The target is a halobacterial output domain-containing protein from Natrialba, possibly a single domain of the full protein.

Target sequence: MDSKVHQRTNSTAGSTAMGQHDYDVDHTASLAVINAVSAVADRDPTELPPLYETIDPDALDALLSEQTETGVRPEVSFSYDGYAVTVVRTETQLSVEVTE

The binder is an antibody Fv, numbered sequentially along each chain.

Starting design: VH: QVQLQQSDAELVKPGASVKISCKASGYTFTNLAIHWVKQKPEQGLEWIGYIVLNFGITKYNEKFKGKATLTADKSSSTAYMQLNSLTSEDSAVYFCKMLALAYWGQGTTLTVSS VL: DIVMTQSQKFMSTSLGNRVSVTCKASQNVDFLLAWFQQKPGQSPKTLIYSASRRLSGVPDRFTGSGSGTDFTLTINNVQSEDLAEYFCQQYGSWLRTFGGGTKLEIK

Computed backbone of the complex, before any changes:
Amino acid sequence: MDSKVHQRTNSTAGSTAMGQHDYDVDHTASLAVINAVSAVADRDPTELPPLYETIDPDALDALLSEQTETGVRPEVSFSYDGYAVTVVRTETQLSVEVTE
Amino acid sequence: QVQLQQSDAELVKPGASVKISCKASGYTFTNLAIHWVKQKPEQGLEWIGYIVLNFGITKYNEKFKGKATLTADKSSSTAYMQLNSLTSEDSAVYFCKMLALAYWGQGTTLTVSS
Amino acid sequence: DIVMTQSQKFMSTSLGNRVSVTCKASQNVDFLLAWFQQKPGQSPKTLIYSASRRLSGVPDRFTGSGSGTDFTLTINNVQSEDLAEYFCQQYGSWLRTFGGGTKLEIK
Repeated sequence: MDSKVHQRTNSTAGSTAMGQHDYDVDHTASLAVINAVSAVADRDPTELPPLYETIDPDALDALLSEQTETGVRPEVSFSYDGYAVTVVRTETQLSVEVTE
Repeated sequence: QVQLQQSDAELVKPGASVKISCKASGYTFTNLAIHWVKQKPEQGLEWIGYIVLNFGITKYNEKFKGKATLTADKSSSTAYMQLNSLTSEDSAVYFCKMLALAYWGQGTTLTVSS
Repeated sequence: DIVMTQSQKFMSTSLGNRVSVTCKASQNVDFLLAWFQQKPGQSPKTLIYSASRRLSGVPDRFTGSGSGTDFTLTINNVQSEDLAEYFCQQYGSWLRTFGGGTKLEIK
């Protein structure tokens, strides 16, 4: 698992929404990833490569919903649709970082 | 080639327990969720729950909590489902499946009979 | 729970015809819907995922469409081997639920 700290970007000409995307903890990690990459790529979710060709979406969802008493959440990183994607769950948010 | 191989059909008496296995092979994912599905004739399909093989993380349909217990042996890539306190309502075909590659096991027929 | 409704339990058609199987979700599931085919005595086989994406090896005469709550599986140029039951399943929530199934008969 490779983890990197990225500063949130506010805008980029011709490529928008690169950086951190935050979702309510009610989202599954897989849905959050699809939504974040859809926004960055400016493509409908059905036009993206199937997530399951890269990572088991049910395993991803389960891993990021697992909680210890410490409140520490796992961080998962992988390549999807040519982007580096990192997902981490905090107490209040599910954060998806999308970089090139 | 990905395969999900389930254990053989079972004929058991009411009140007993049974443990059904599902061995996954030929996959390349580091993490794999195995789902379990119940099918009764003419009653359709019901999702029981899943287990993540490498970590043992489970999620259950509330309807099956107490009836089904999901476990895994990561060294053999095998998921197990134990069904307890069997009644005739548990007679069904049980499938394992994985969503990631959309594969289904061959099914395990459970017959609960006096 | 998200209830998946397949309003037609049985459908009958002739070889070469076009048939559409419908599936309605009680809540929005975006595109997170799969279609399965089950022939008598066999395990289900996944045809479509993400509402419209065919799995490798599935004939292109099978197409999926729809989003949100209303979904359709269309079988063009129906063949004799398409005699089966067809189920939808949503995976938009952690609690997976299935449609009741549609049995396709071929005259």

The site is a largely helical stretch of the target from T46 to E66, with nearby strand residue V76. Every structure and outcome here is a computational prediction, and none comes from an assay.

## Trial 1: heavy-chain 32

Problem: What is heavy-chain L32Y likely to do to binding?

Solution: Likely diminish it. L32, in CDR-H1, only grazes target D56 and A59, yet with tyrosine the complex cannot be placed reliably. The ring may fit poorly, though such light contacts explain little.

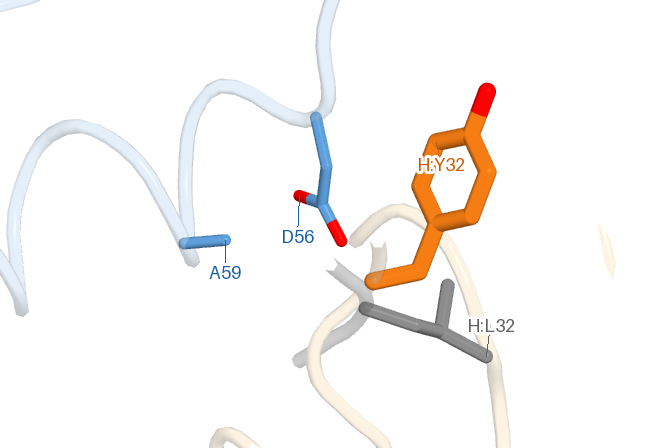
Heavy-chain L32Y near target D56 and A59, with the old side chain gray, the new one orange and target residues blue. Only one of the repeated predictions is pictured each time, with dashes for its possible hydrogen bonds; the text goes by what most predictions agree on, which may be fewer bonds.

## Trial 2: heavy-chain 31, light-chain 96

Problem: Is a variant with heavy-chain N31L and light-chain R96K expected to keep, gain or lose binding?

Solution: Likely to gain it. N31 merely brushes target D56 and A59, whereas leucine packs against I55 and A59. K96, in CDR-L3, preserves the salt bridge to target D58. The added hydrophobic contact is a plausible cause, but neither substitution is tested alone. Both carry forward.

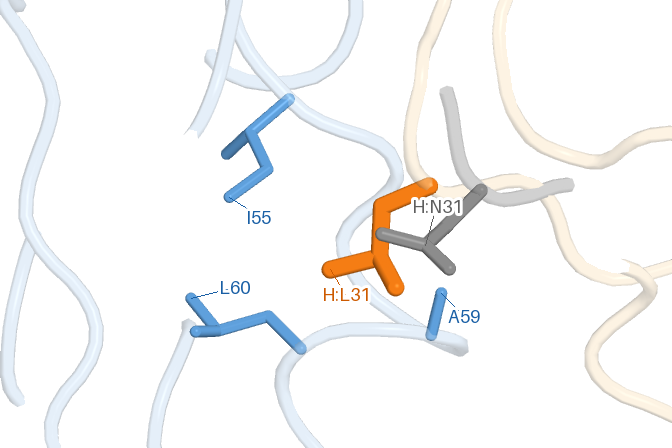
Heavy-chain N31L with target I55, A59 and L60.

## Trial 3: heavy-chain 29 and 31, light-chain 52

Problem: Do heavy-chain F29S and L31D with light-chain S52D give the target a stronger partner than the running best?

Solution: No, a far weaker one is predicted. F29 rests on target E53 and L31 on I55 and A59, while S52 has no stable contact. The variant has no dependable pose. Trading two nonpolar side chains away and adding negative charge near an acidic site could both hurt.

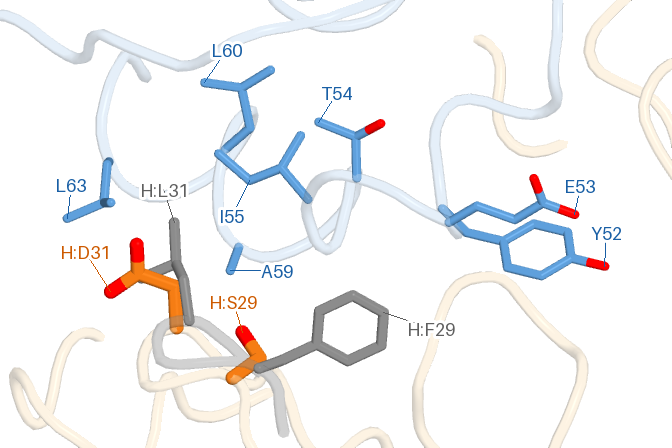
Heavy-chain L31D and F29S with target Y52, E53, I55 and A59.

## Trial 4: heavy-chain 30 and 31, light-chain 50

Problem: Do heavy-chain T30Y and L31F with light-chain S50D make this a weaker binder?

Solution: No, predicted binding is about unchanged. F31 keeps target I55 and exchanges A59 for M1 and L63, suggesting that this patch accepts another hydrophobic shape. Position 30 stays out of contact, and D50 loses serine's faint touch on target T46.

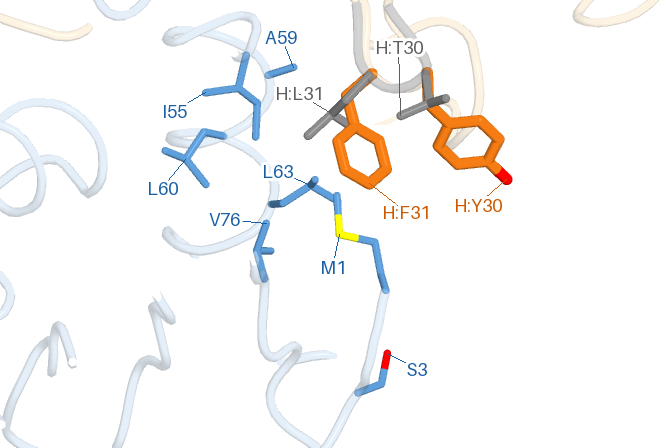
Heavy-chain L31F and T30Y with target M1, I55 and L63.

## Trial 5: heavy-chain 32, 57 and 59

Problem: What do heavy-chain L32K, I57Y and K59L do to affinity?

Solution: They are predicted to reduce it. In CDR-H2, I57 lies against target L63, a contact tyrosine does not keep. Positions 32 and 59 only skim the target before and after, so the lost aliphatic packing is a reasonable suspect.

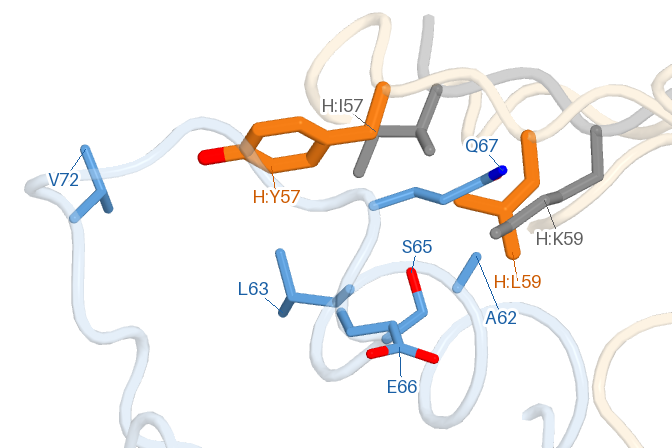
Heavy-chain I57Y and K59L with target L63, S65 and Q67.

## Trial 6: heavy-chain 32, light-chain 49

Problem: What are heavy-chain L32P and light-chain Y49F likely to do to binding?

Solution: Likely little. Proline gives up only marginal contacts. Framework residue 49 packs on target P50 and Y52 with either ring, so its hydroxyl seems dispensable in this pose.

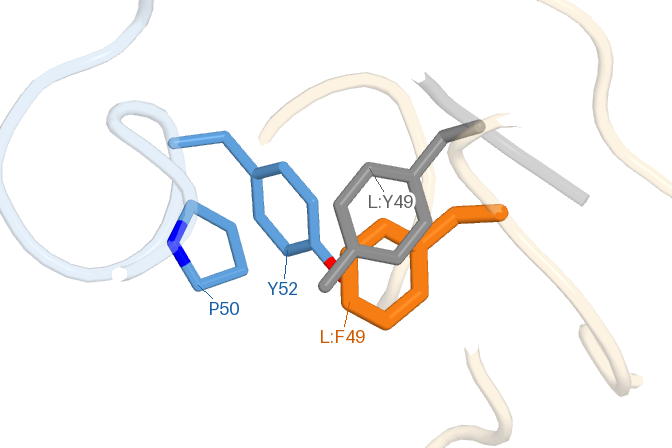
Light-chain Y49F with target P50 and Y52.

## Trial 7: light-chain 52

Problem: Is the light-chain S52Y variant expected to keep, gain or lose binding?

Solution: Likely to keep it. Tyrosine reaches from CDR-L2 to target T46, where serine makes no lasting contact. An extra contact at the site's edge need not help, and the running best stands.

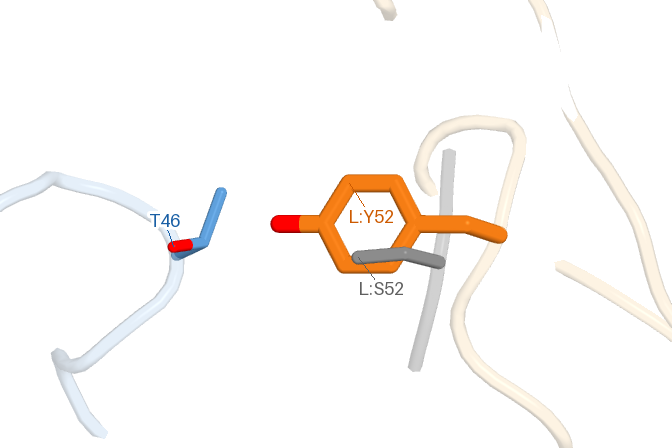
Light-chain S52Y with target T46.

## Trial 8: heavy-chain 33, light-chain 49

Problem: Do heavy-chain A33R and light-chain Y49T give the target a stronger partner?

Solution: No, the model predicts a much weaker one. A33 forms a backbone hydrogen bond to target D56 and sits against D58 and A59, while Y49 covers P50 and Y52. No convincing pose remains. Arginine may be too large despite its complementary charge, and threonine cannot supply a ring.

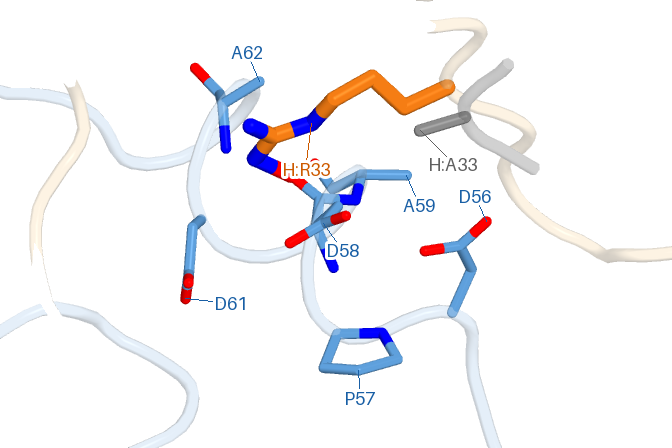
Heavy-chain A33R with target D56, D58 and A59.

## Trial 9: heavy-chain 50, 99 and 101

Problem: Do heavy-chain Y50N, L99A and L101R make this a weaker binder?

Solution: Yes, it is predicted to be weaker. Y50's packing on target A62 disappears. In CDR-H3, alanine only brushes the P57 and D58 that L99 packs against, and R101 loses leucine's contact with target Y52. Any of these losses could contribute.

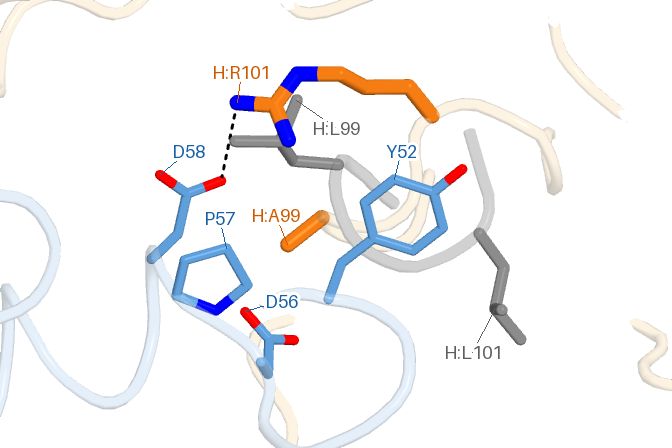
Heavy-chain L99A and L101R with target Y52, P57 and D58.

## Trial 10: heavy-chain 52

Problem: What does heavy-chain V52Q do to affinity?

Solution: It sharply reduces predicted affinity. V52 fits against target A59, and with glutamine the pose becomes uncertain. A longer, polar side chain probably suits this small nonpolar surface poorly.

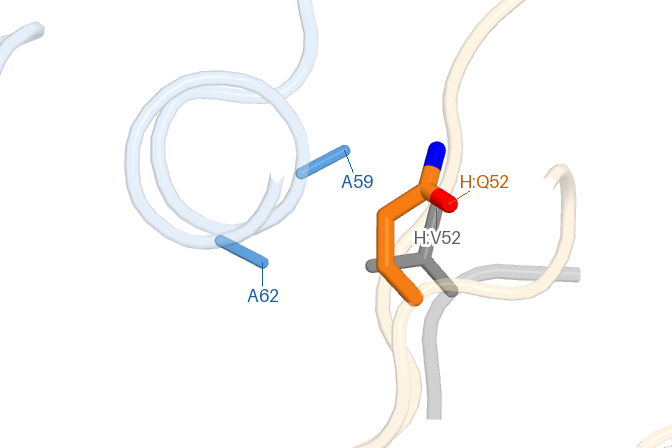
Heavy-chain V52Q with target A59 and A62.

## Trial 11: heavy-chain 31 and 32

Problem: What are heavy-chain L31K and L32N likely to do to binding?

Solution: Likely diminish it. K31 leaves target I55 and A59 for L63 and V76, perhaps bringing charge too near hydrophobic surface. N32 stays peripheral, and heavy-chain A33 stops packing on target D58.

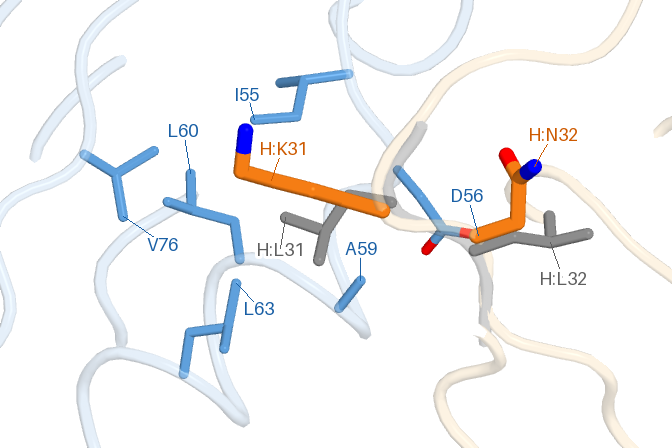
Heavy-chain L31K and L32N with target I55, A59, L63 and V76.

## Trial 12: heavy-chain 50

Problem: Is the heavy-chain Y50K variant expected to keep, gain or lose binding?

Solution: Likely to lose a great deal. Y50 packs on target A62, and the lysine variant finds no trustworthy pose. Positive charge near target D58 apparently cannot replace the ring's broad surface.

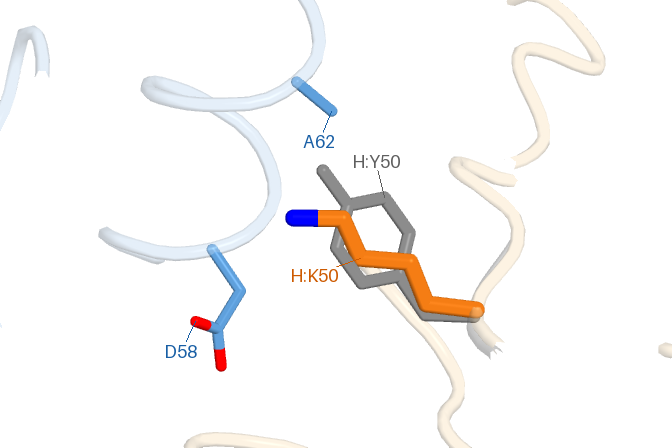
Heavy-chain Y50K with target D58 and A62.

## Trial 13: heavy-chain 99

Problem: Does heavy-chain L99R give the target a stronger partner?

Solution: Yes, a stronger one is predicted. Arginine retains leucine's packing on target P57 and D58 and adds a salt bridge to D58, which probably explains the gain. Heavy-chain I57 also picks up target A62, although heavy-chain L101 loses Y52 and light-chain Y49 loses P50. L99R carries forward.

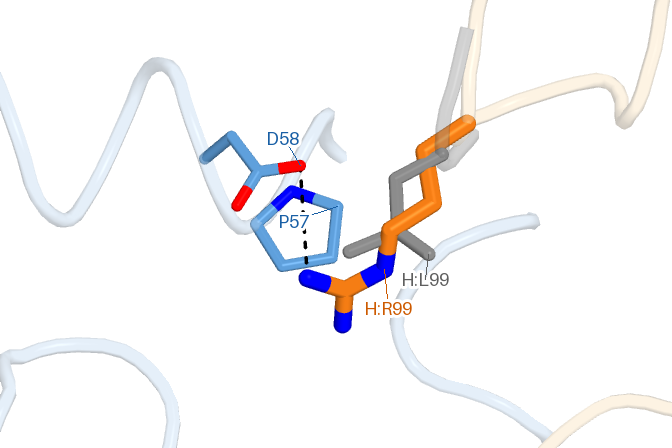
Heavy-chain L99R with target P57 and D58.

## Trial 14: heavy-chain 101

Problem: Does heavy-chain L101V make this a weaker binder?

Solution: Yes, weaker in the model. Valine packs on target Y52, which L101 no longer holds, and heavy-chain R99 and A102 also engage Y52. However, R99 gives up P57 and its D58 salt bridge, and heavy-chain A100 leaves target D56. These losses seem to outweigh the gains here.

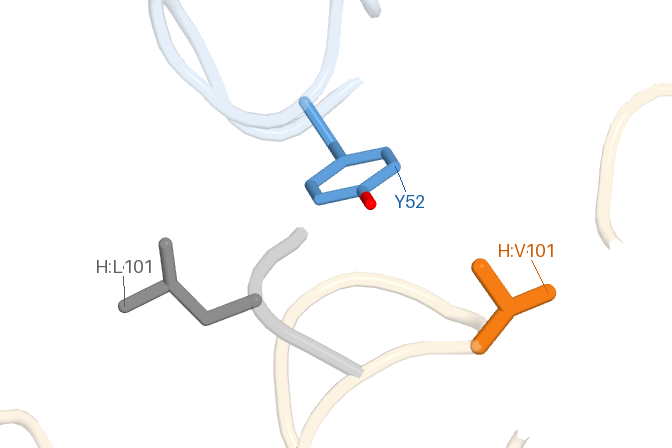
Heavy-chain L101V with target Y52, the old binder laid onto the new pose.

## Trial 15: heavy-chain 33 and 101, light-chain 93

Problem: What do heavy-chain A33T and L101V with light-chain S93N do to affinity?

Solution: They raise predicted affinity greatly. T33 keeps alanine's contacts and adds packing and a second hydrogen bond to target D56. The pose shifts: V101 packs on target Y52 and makes a backbone hydrogen bond to it, while heavy-chain R99 bonds to the backbones of Y52 and I55. Heavy-chain F29 releases target E53 and T54, and heavy-chain H35 loses its bond to D58.

Light-chain 93 has no stable contact either way. Since L101V alone fares worse, T33 may be what makes the arrangement favorable, but it is never isolated. All three substitutions carry forward.

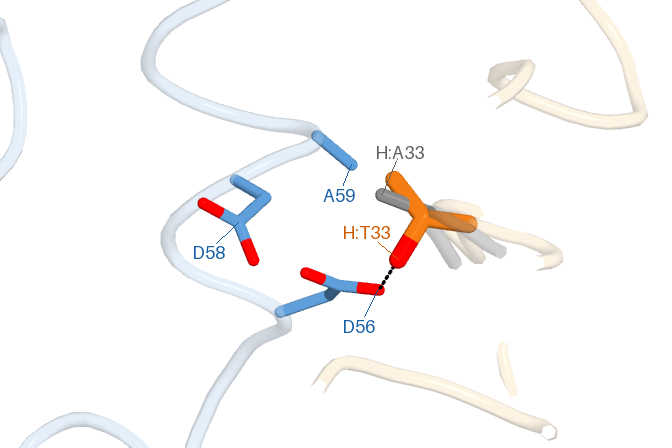
Heavy-chain A33T with target D56, D58 and A59.

## Trial 16: light-chain 49

Problem: What is light-chain Y49H likely to do to binding?

Solution: Likely almost nothing. Histidine keeps the packing on target Y52 and E53 but drops tyrosine's hydrogen bond to E53. The ring again appears to matter more than the hydroxyl, and Y49 stays.

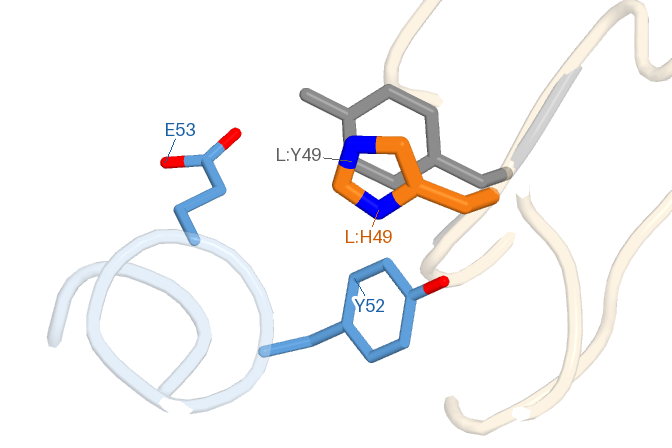
Light-chain Y49H with target Y52 and E53.

## Trial 17: heavy-chain 31 and 102

Problem: Is a variant with heavy-chain L31N and A102L expected to keep, gain or lose binding?

Solution: Likely to lose much of it. L31 packs on target I55, A59 and V76, whereas asparagine only grazes D56, A59 and L63. L102 replaces alanine's backbone hydrogen bond to target Y52 with packing. New Y52 contacts from heavy-chain A100 and light-chain Y91 evidently do not compensate, and either substitution could be responsible.

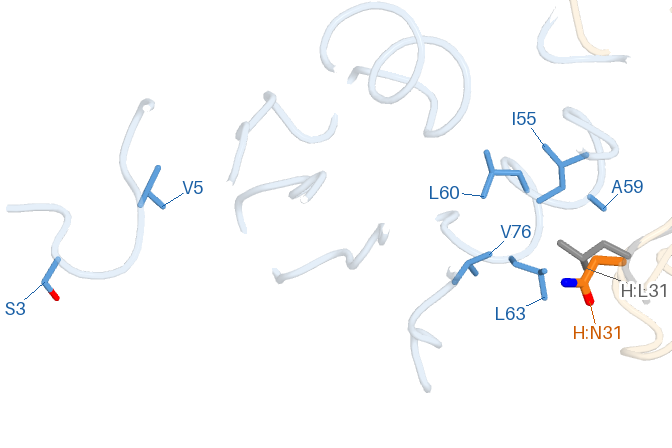
Heavy-chain L31N with target I55, A59, L63 and V76.

## What this target wants

The best design comes from trial 15 and is predicted to bind far better than the start, with a confidently modelled interface. It carries heavy-chain N31L, A33T, L99R and L101V, plus light-chain S93N and R96K.

Final design: VH: QVQLQQSDAELVKPGASVKISCKASGYTFTLLTIHWVKQKPEQGLEWIGYIVLNFGITKYNEKFKGKATLTADKSSSTAYMQLNSLTSEDSAVYFCKMRAVAYWGQGTTLTVSS VL: DIVMTQSQKFMSTSLGNRVSVTCKASQNVDFLLAWFQQKPGQSPKTLIYSASRRLSGVPDRFTGSGSGTDFTLTINNVQSEDLAEYFCQQYGNWLKTFGGGTKLEIK

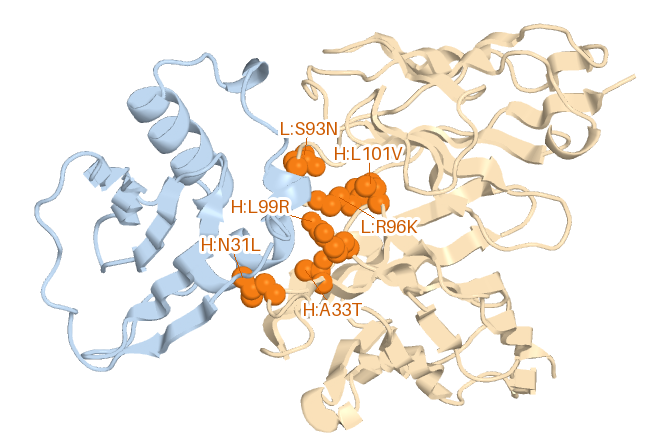
The final complex, with the target pale blue, the binder pale orange and side chains that differ from the start as orange spheres.

The predictions favor nonpolar cover for target I55, A59, A62, L63 and V76: a hydrophobic residue at heavy-chain 31, compact V52 and aromatic Y50, supported by F55 and I57. At target D56 and D58, they favor a small hydrogen-bonding residue at heavy-chain 33 and a positive one at light-chain 96. Target Y52 is held by heavy-chain R99, V101 and A102, with a ring at light-chain 49, while light-chain R53 pairs with target E53.

They disfavor glutamine at heavy-chain 52, lysine at 50 and tyrosine at 32. Combined substitutions also caution against polar or charged residues at heavy-chain 31 and bulk at 33 or 102. Positive charge seems useful on this acidic target where it preserves packing, and valine at heavy-chain 101 is favored only together with its accompanying substitutions.